The target was a putative ADA regulatory protein from Lactobacillales.

Target sequence: MSNHVWVTEIDYVLNQHYAENITLDELAARVHGSKSHLRHVYKAQTGITPQQKLVTIRLSHAEHQLTNSSHSVAQIGRAVGIPNTAYFIKLFKKHYGVSPLQYRLAN

Starting nanobody, numbered sequentially along the chain: QVQLAESGGGLVQPGGSLRLSCSASGGISKIALVGWYRQAPGKQRELVASIFGIDGDDTNYADSVKGRFTISRDNVEKRVYLEMNNLKPEDTAVYYCNAFKVNVNYWGQGTQVTVSS

Co-folded model of the target and the binder:
């Protein structure tokens, strides 16, 4: 399996199942590779680990819901697969520079 | 939905420097994962550098450019930069800005970098 096909397969799984509890073991099984090899190849091709990509996907969906719904911050965190609200806020701040509530109010 | 614009490409001699810039409609400061890719004639597009997070503290580089290229984010000017130093003929390519938002990768039109004596 070429590195480009491999990354495409991982991206497909992450995009389809982002709200679920996805493990690196499950991803590795999908591409018939080791966890170490999966992480290495994915980062070389995309610049981030599969776990970082999952966070990015989840937070992109959260950003969309913050601007296109009236759901609470806690509801949005649960919906995108980050049910710990404090952790969700921390990750969102890292990605967007402001809290989810501040983001909503400014947009 | 996101439109990316690259600038800063051009013709430069070996050992020279260029600074590429990327901006996005709606503001690049709203996009946590931004990268620079390049594609030389007859080759596949490859990652050059990426920056993860609005604080700009999580960067990754291709081995071929480590120590020569620096990716950075300026949230005041709302741009992501690629500073390219000690340029080599092998760096000749079209350079593309990439941004990821809402399960979609967005690409700019590219800017040509040519390193030739």
């Amino acid at each position: 399996m070429s590195n480009h096909v491999w990354v495409t397969e991982i991206d497909y799984v992450l995009n389809q199942h982002y709200a679920e509890n996805i493990t690196l073991d499950e991803l590795a099984a999908r591409v018939h590779g080791s966890k170490s090899h999966l992480r290495h190849v994915y980062k070389a091709q995309t610049g981030i680990t599969p776990q970082q990509k999952l966070v990015t996907i989840r937070l992109s969906h959260a950003e969309h819901q913050l601007t296109n719904s009236s759901h609470s911050v806690a509801q949005i965190g649960r919906a995108v697969g980050i049910p710990n609200t404090a952790y969700f806020i921390k990750l969102f701040k890292k990605h967007y520079g402001v809290s989810p509530l501040q983001y909503r109010l400014a947009n | 939905q996101v439109q990316l614009a690259e600038s800063g490409g051009g013709l430069v001699q070996p050992g020279g420097s260029l600074r590429l810039s990327c901006s996005a409609s709606g503001g690049i400061s709203k996009i946590a994962l931004v990268g620079w890719y390049r594609q030389a004639p007859g080759k596949q597009r490859e990652l050059v550098a990426s920056i993860f997070g609005i604080d700009g503290d999580d960067t990754n580089y291709a081995d071929s450019v480590k120590g020569r290229f620096t990716i950075s984010r300026d949230n005041v000017e709302k741009r992501v930069y690629l500073e390219m130093n000690n340029l080599k003929p092998e760096d000749t390519a079209v350079y593309y800005c990439n941004a990821f938002k809402v399960n979609v990768n967005y690409w700019g039109q590219g800017t040509q970098v040519t390193v030739s004596s």

Binding was never measured; all structures and outcomes described here were computed predictions.

The first round changed the binder's CDR2: Ser50 to Asn, Ile54 to Leu and Asp58 to Glu. On the target, the serine had hydrogen-bonded to the Gly47 backbone, the isoleucine had rested against His95, Tyr96 and Gly97, and the aspartate had hydrogen-bonded to Gln52. The variant was predicted to bind less tightly, so the starting sequence remained the working design. No reliable pose emerged to explain the loss.

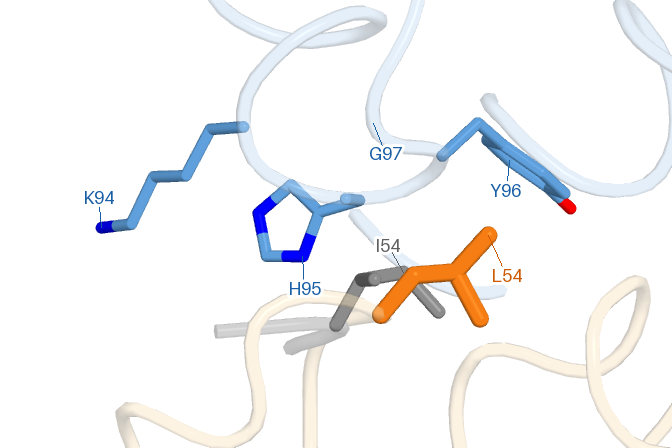
Ile54 to Leu near target Lys94, His95, Tyr96 and Gly97, with the old side chain gray, the new one orange and target residues blue. The close-ups each come from a single predicted structure, whose polar contacts are dashed; some don't hold up in repeat predictions, and the text doesn't count them.

Round two combined Ser29 to Asn in CDR1 with Lys101 to Arg and Val102 to Gly in CDR3. Ser29 had lacked a steady contact, Lys101 had grazed target Ser60 and Glu63, and the Val102 backbone had hydrogen-bonded to that serine. The set was a winner for predicted binding, by a wide margin, and was carried forward. Arg101 formed a salt bridge with target Glu63 and a hydrogen bond to target Tyr103, while Gly102 lost the backbone bond and Asn29 stayed free. Arginine's long reach and multiple hydrogen-bond donors offered a plausible explanation, although no substitution was isolated.

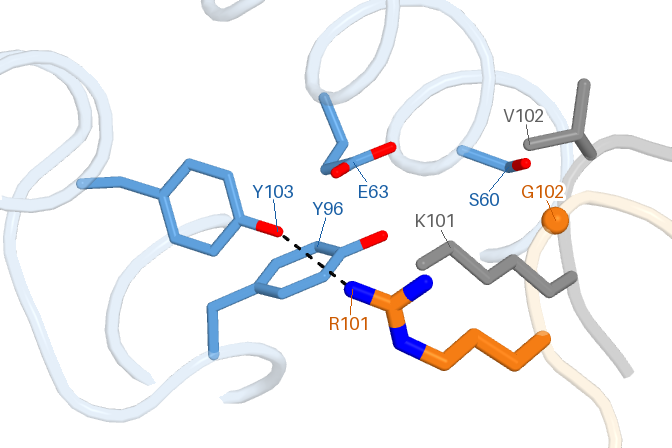
Lys101 to Arg and Val102 to Gly near target Ser60, Glu63 and Tyr103.

Round three changed Ser50 to Gln and Phe52 to Ser. Ser50 had bonded to the target backbone, and the CDR2 phenylalanine had lain against target Ile48, Gln52 and His95. The pair seemed strongly unfavorable to modelled binding. The binder could not be placed reliably, so lost aromatic packing was only a possible cause.

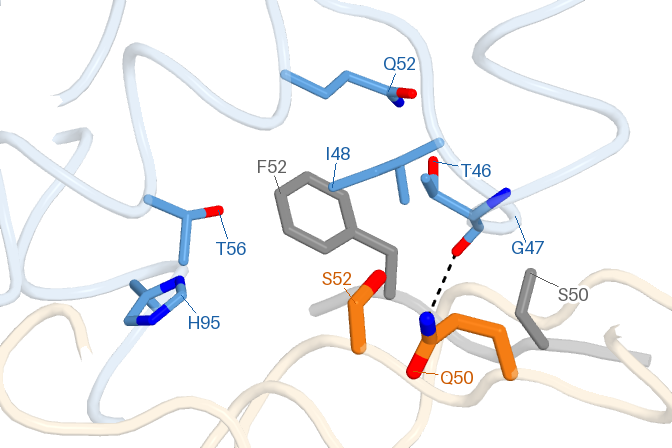
Ser50 to Gln and Phe52 to Ser near target Gly47, Ile48, Gln52 and His95.

Round four tried Gly53 to Leu and Ile54 to Leu. Gly53 had skimmed target Lys94, while Ile54 had shared a backbone hydrogen bond with that lysine and packed along the target from Lys94 to Gly97. The predicted hold became looser. The binder shifted, Leu54 met target Leu59, Lys94 and His95 without the backbone bond, and binder Ala32 and Phe52 left His95. Added bulk or altered branching probably spoiled the loop's fit.

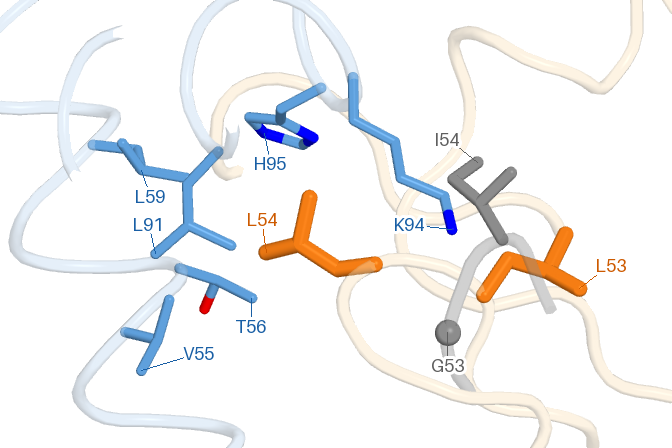
Gly53 to Leu and Ile54 to Leu near target Leu59, Lys94 and His95, with the old binder overlaid on the new pose.

Round five paired Ala32 to Leu in CDR1 with Phe52 to Ser, replacing two residues that had leaned on target His95. The computed effect on binding was unfavorable. Leu32 reached target Thr56, His95 and Tyr96, but Ser52 had no steady partner. The larger aliphatic side chain apparently could not compensate for the missing ring.

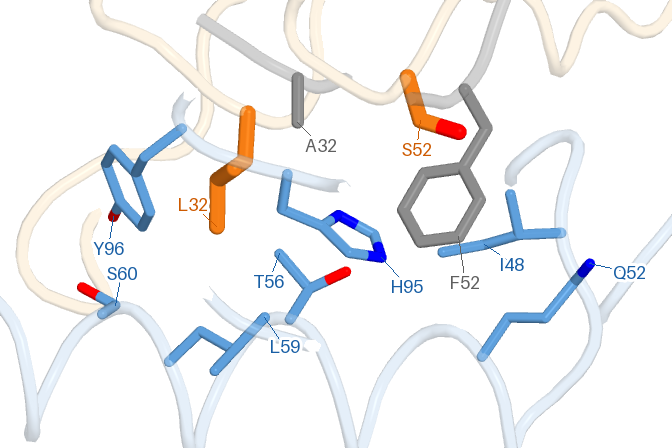
Ala32 to Leu and Phe52 to Ser near target Ile48, Gln52, Thr56, His95 and Tyr96.

Round six changed Ser50 to Asn and Asp58 to Lys, whose predecessors had hydrogen-bonded to target Gly47 and Gln52, respectively. This variant was expected to bind less tightly than the working design. Asn50 bonded instead to the backbone of target Thr46, and Lys58 only brushed Gln52. Losing the carboxylate, a good acceptor for a glutamine amide, may have contributed.

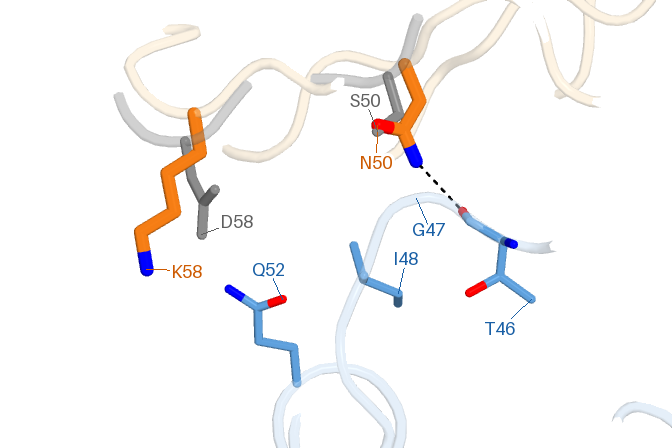
Ser50 to Asn and Asp58 to Lys near target Thr46, Gly47 and Gln52.

Round seven introduced Ser50 to Leu and Arg101 to Tyr. The serine had bonded to target Gly47, and the arginine to target Glu63 and Tyr103. The pair lost heavily in predicted binding and gave no dependable pose. A leucine side chain cannot hydrogen-bond and tyrosine carries no positive charge, so either could have been costly.

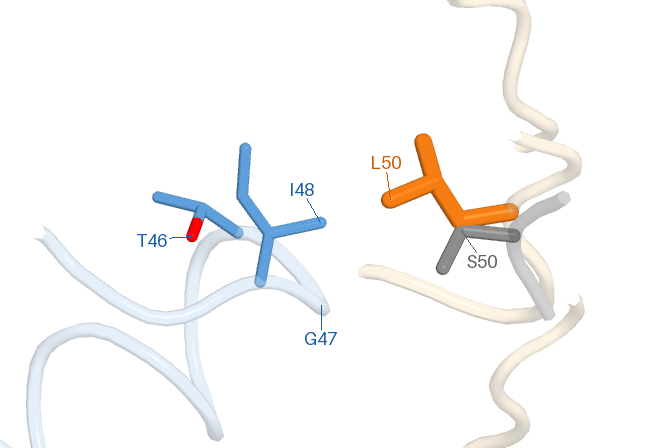
Ser50 to Leu near target Thr46, Gly47 and Ile48.

Round eight changed Asp55 to Gly and Asp58 to Glu in CDR2. Only Asp58 had held a steady contact, with target Gln52. The substitutions seemed inconsequential for modelled binding. Glu58 kept that hydrogen bond and Gly55 remained free, suggesting that either acid could serve at position 58.

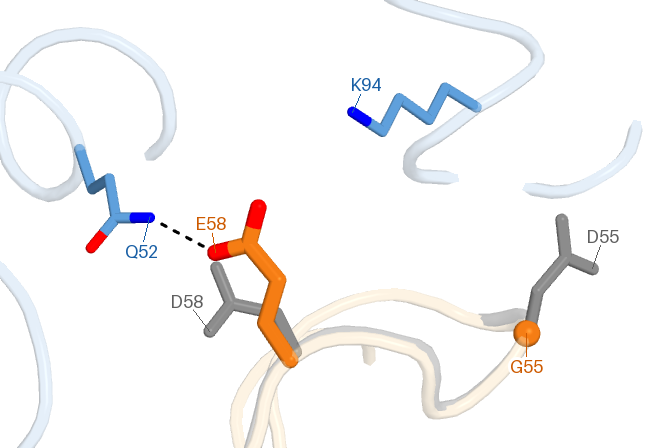
Asp55 to Gly and Asp58 to Glu near target Gln52 and Lys94.

Round nine combined Asp55 to Gly with Phe100 to Leu and Asn105 to His in CDR3. Of the old residues, only Phe100 had been steadily engaged, covering target Lys53, Thr56 and Ile57. The predicted hold was neither appreciably tighter nor looser, and the working design stood. Leu100 retained just the threonine contact and His105 grazed the lysine, so this ring appeared dispensable.

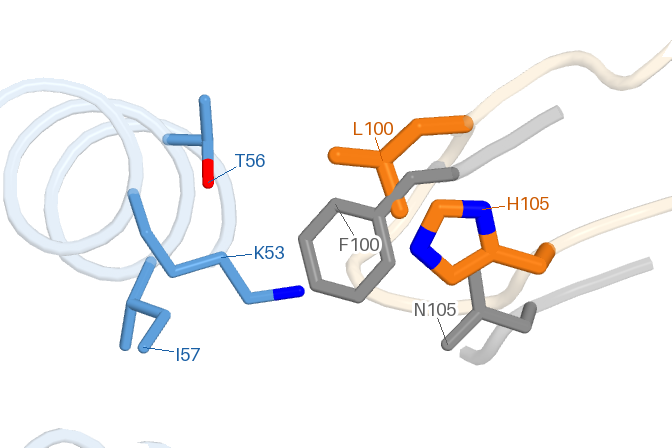
Phe100 to Leu and Asn105 to His near target Lys53, Thr56 and Ile57.

Round ten tried Gly56 to Asp, Asp58 to Glu and Asn103 to Asp. Gly56 had been free, Asp58 had bonded to target Gln52, and Asn103 in CDR3 had bonded to target Asn15 and Ser60. Binding was computed to suffer. Glu58 gained a salt bridge to target Lys43 and Asp56 brushed target Lys94, while Asp103 exchanged target Asn15 for His61. A charge at binder position 103 may have been unwelcome, but it was not tested alone.

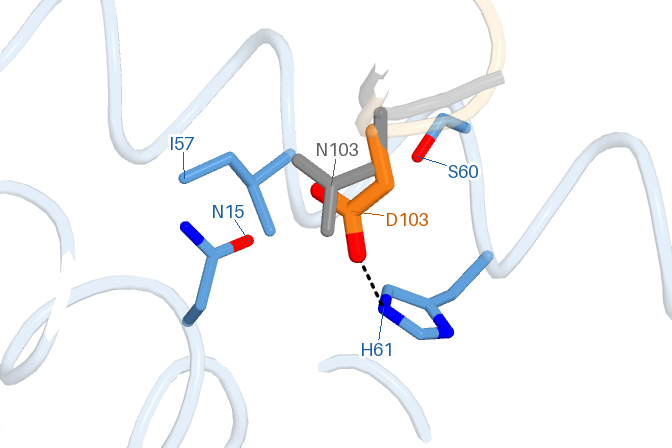
Asn103 to Asp near target Asn15, Ser60 and His61.

Round eleven paired Asp58 to Glu with Phe100 to Leu, at the positions facing target Gln52 and the target's Lys53, Thr56 and Ile57 patch. The variant was predicted to bind more tightly and became the working design. Glu58 kept its hydrogen bond and added a salt bridge to target Lys94, while Leu100 rested on Thr56. Glutamate's extra reach may have helped, but both substitutions had appeared in neutral variants, so the gain belonged to the pair.

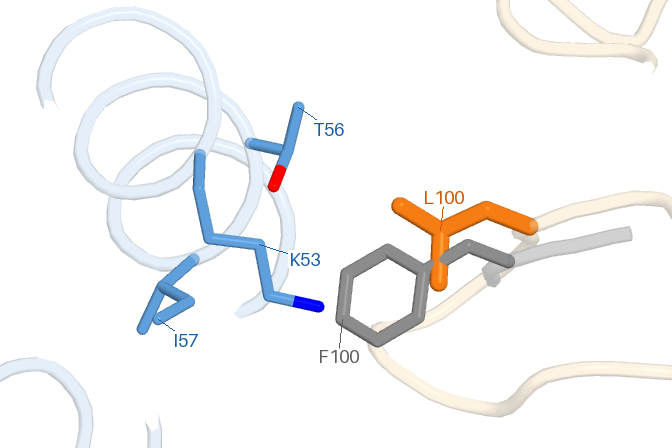
Phe100 to Leu near target Lys53, Thr56 and Ile57.

Round twelve changed Lys30 to Gly in CDR1 and Gly53 to Leu. The old residues had only skimmed target His95 and Lys94, respectively. The pair counted as a loss for predicted binding. Gly30 made a backbone bond with His95, but binder Ala32 and Phe52 left that histidine, and Ile54 lost its backbone bond to Lys94. Leu53 found no steady partner and, as in round four, may have disturbed a loop that suited glycine.

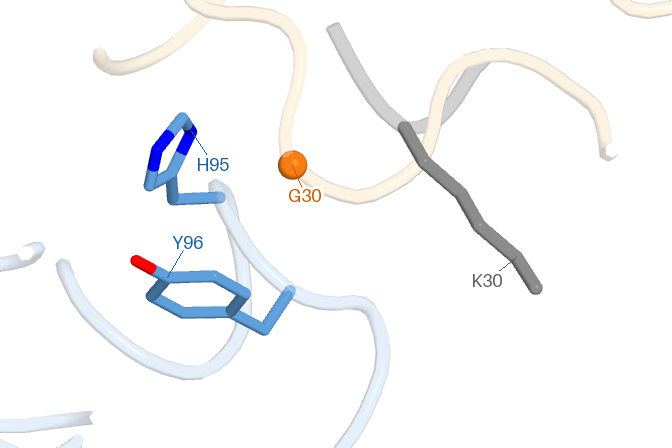
Lys30 to Gly near target His95 and Tyr96, with the old binder overlaid on the new pose.

Round thirteen combined Lys30 to Gly with Asp55 to Gly, replacing one residue at the edge of target His95 and one without a partner. These appeared to matter little for modelled binding and were not retained. Gly30 lightly touched target His95 and Tyr96. Its tolerance here pointed toward Leu53 as the preceding round's liability.

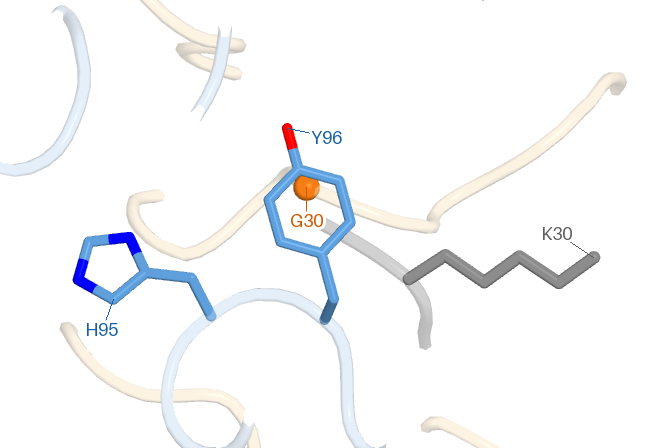
Lys30 to Gly near target His95 and Tyr96.

Round fourteen introduced Ala32 to Pro, Leu33 to Ser and Asp57 to Tyr. On the target, the old residues had met His95, Ile48 and, faintly, Lys94, respectively. The predicted hold was much looser. Pro32 and Tyr57 both packed against the target, but Ser33 lost Ile48 and binder Ile54 lost its backbone bond. Proline's rigidity might have strained the fit, though the contacts singled out no cause.

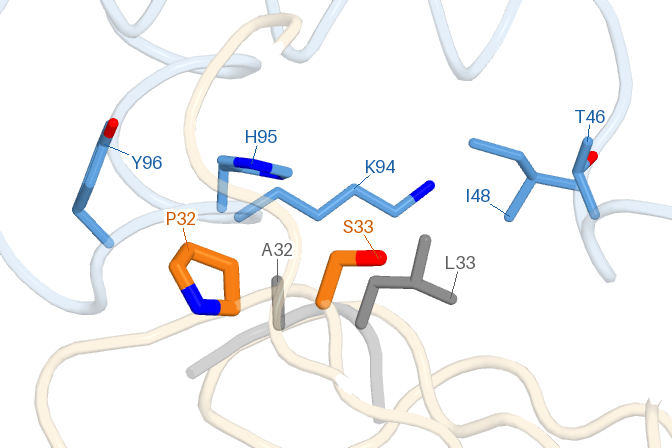
Ala32 to Pro and Leu33 to Ser near target Ile48, Lys94, His95 and Tyr96.

Round fifteen changed Leu33 to Ala, shortening the CDR1 side chain against target Ile48, and the unengaged Asp55 to Gly. The computed effect on binding was negligible, and neither was kept. Ala33 lost the contact, while binder framework residues Tyr37 and Leu47 engaged target Thr46 and Gly47, perhaps compensating.

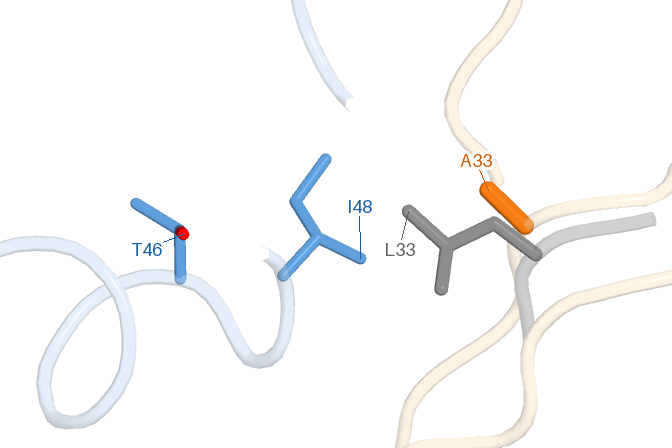
Leu33 to Ala near target Thr46 and Ile48.

Round sixteen changed Asp55 to Gly and Gly56 to Asp, neither old residue having held a steady contact. The variant was predicted to bind more tightly and was adopted. Asp56 lay against target Lys94 and formed a salt bridge, while Gly55 stayed free. Moving the acid along CDR2 probably brought the charges together. Because Asp56 had also appeared in the unfavorable tenth round, its value likely depended on context, perhaps on the flexible neighboring glycine.

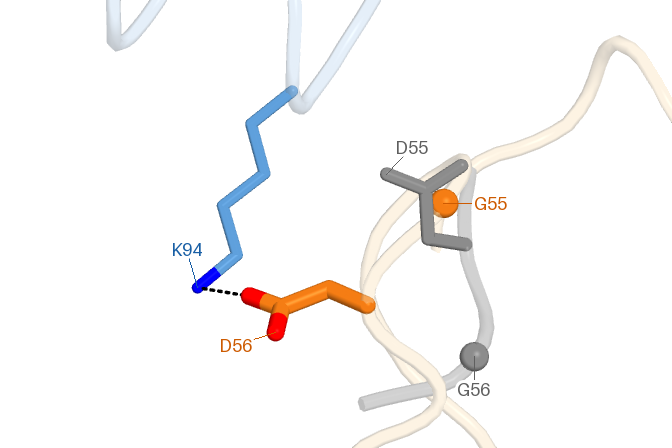
Asp55 to Gly and Gly56 to Asp near target Lys94.

This was the best design overall, with predicted binding far better than at the start. It carried Ser29 to Asn, Asp55 to Gly, Gly56 to Asp, Asp58 to Glu, Phe100 to Leu, Lys101 to Arg and Val102 to Gly.

Final sequence: QVQLAESGGGLVQPGGSLRLSCSASGGINKIALVGWYRQAPGKQRELVASIFGIGDDETNYADSVKGRFTISRDNVEKRVYLEMNNLKPEDTAVYYCNALRGNVNYWGQGTQVTVSS

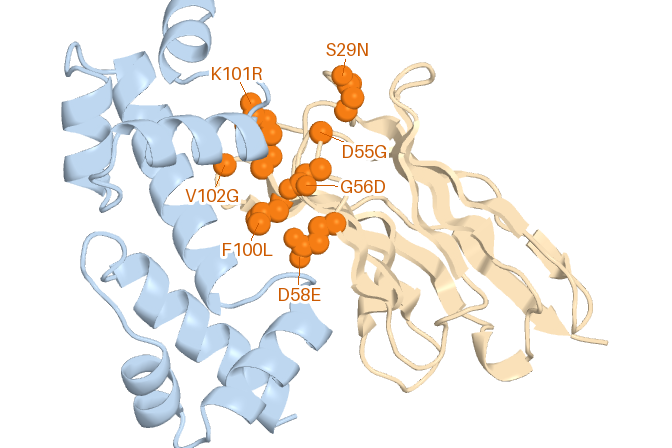
The final complex, with the target pale blue, the binder pale orange and side chains that differ from the start as orange spheres.

Against this target, the predictions favored a hydrophobic CDR2 center flanked by complementary charges. The center comprised aromatic Phe52, against target Ile48, Gln52, Lys94 and His95, and branched Ile54, against target Tyr96 and Gly97 with a backbone bond to Lys94. In the final complex, Asp56, preceded by glycine, paired with target Lys94, and Glu58 engaged target Lys43 and Gln52. In CDR3, the favored residues were Arg101 opposite target Glu63, Leu100 on target Thr56, and neutral Asn103 bonding to target Asn15 and Lys53.

Binder positions 30 and 33 tolerated smaller residues in some combinations. The predictions disfavored variants that enlarged Ser50 or Gly53, put leucine at 54, removed the Phe52 ring, replaced Ala32 with leucine or proline, reversed the charge at 58, removed it at 101 or added an acid at 103. Each of these warnings came from combined substitutions, so none was established for a single residue.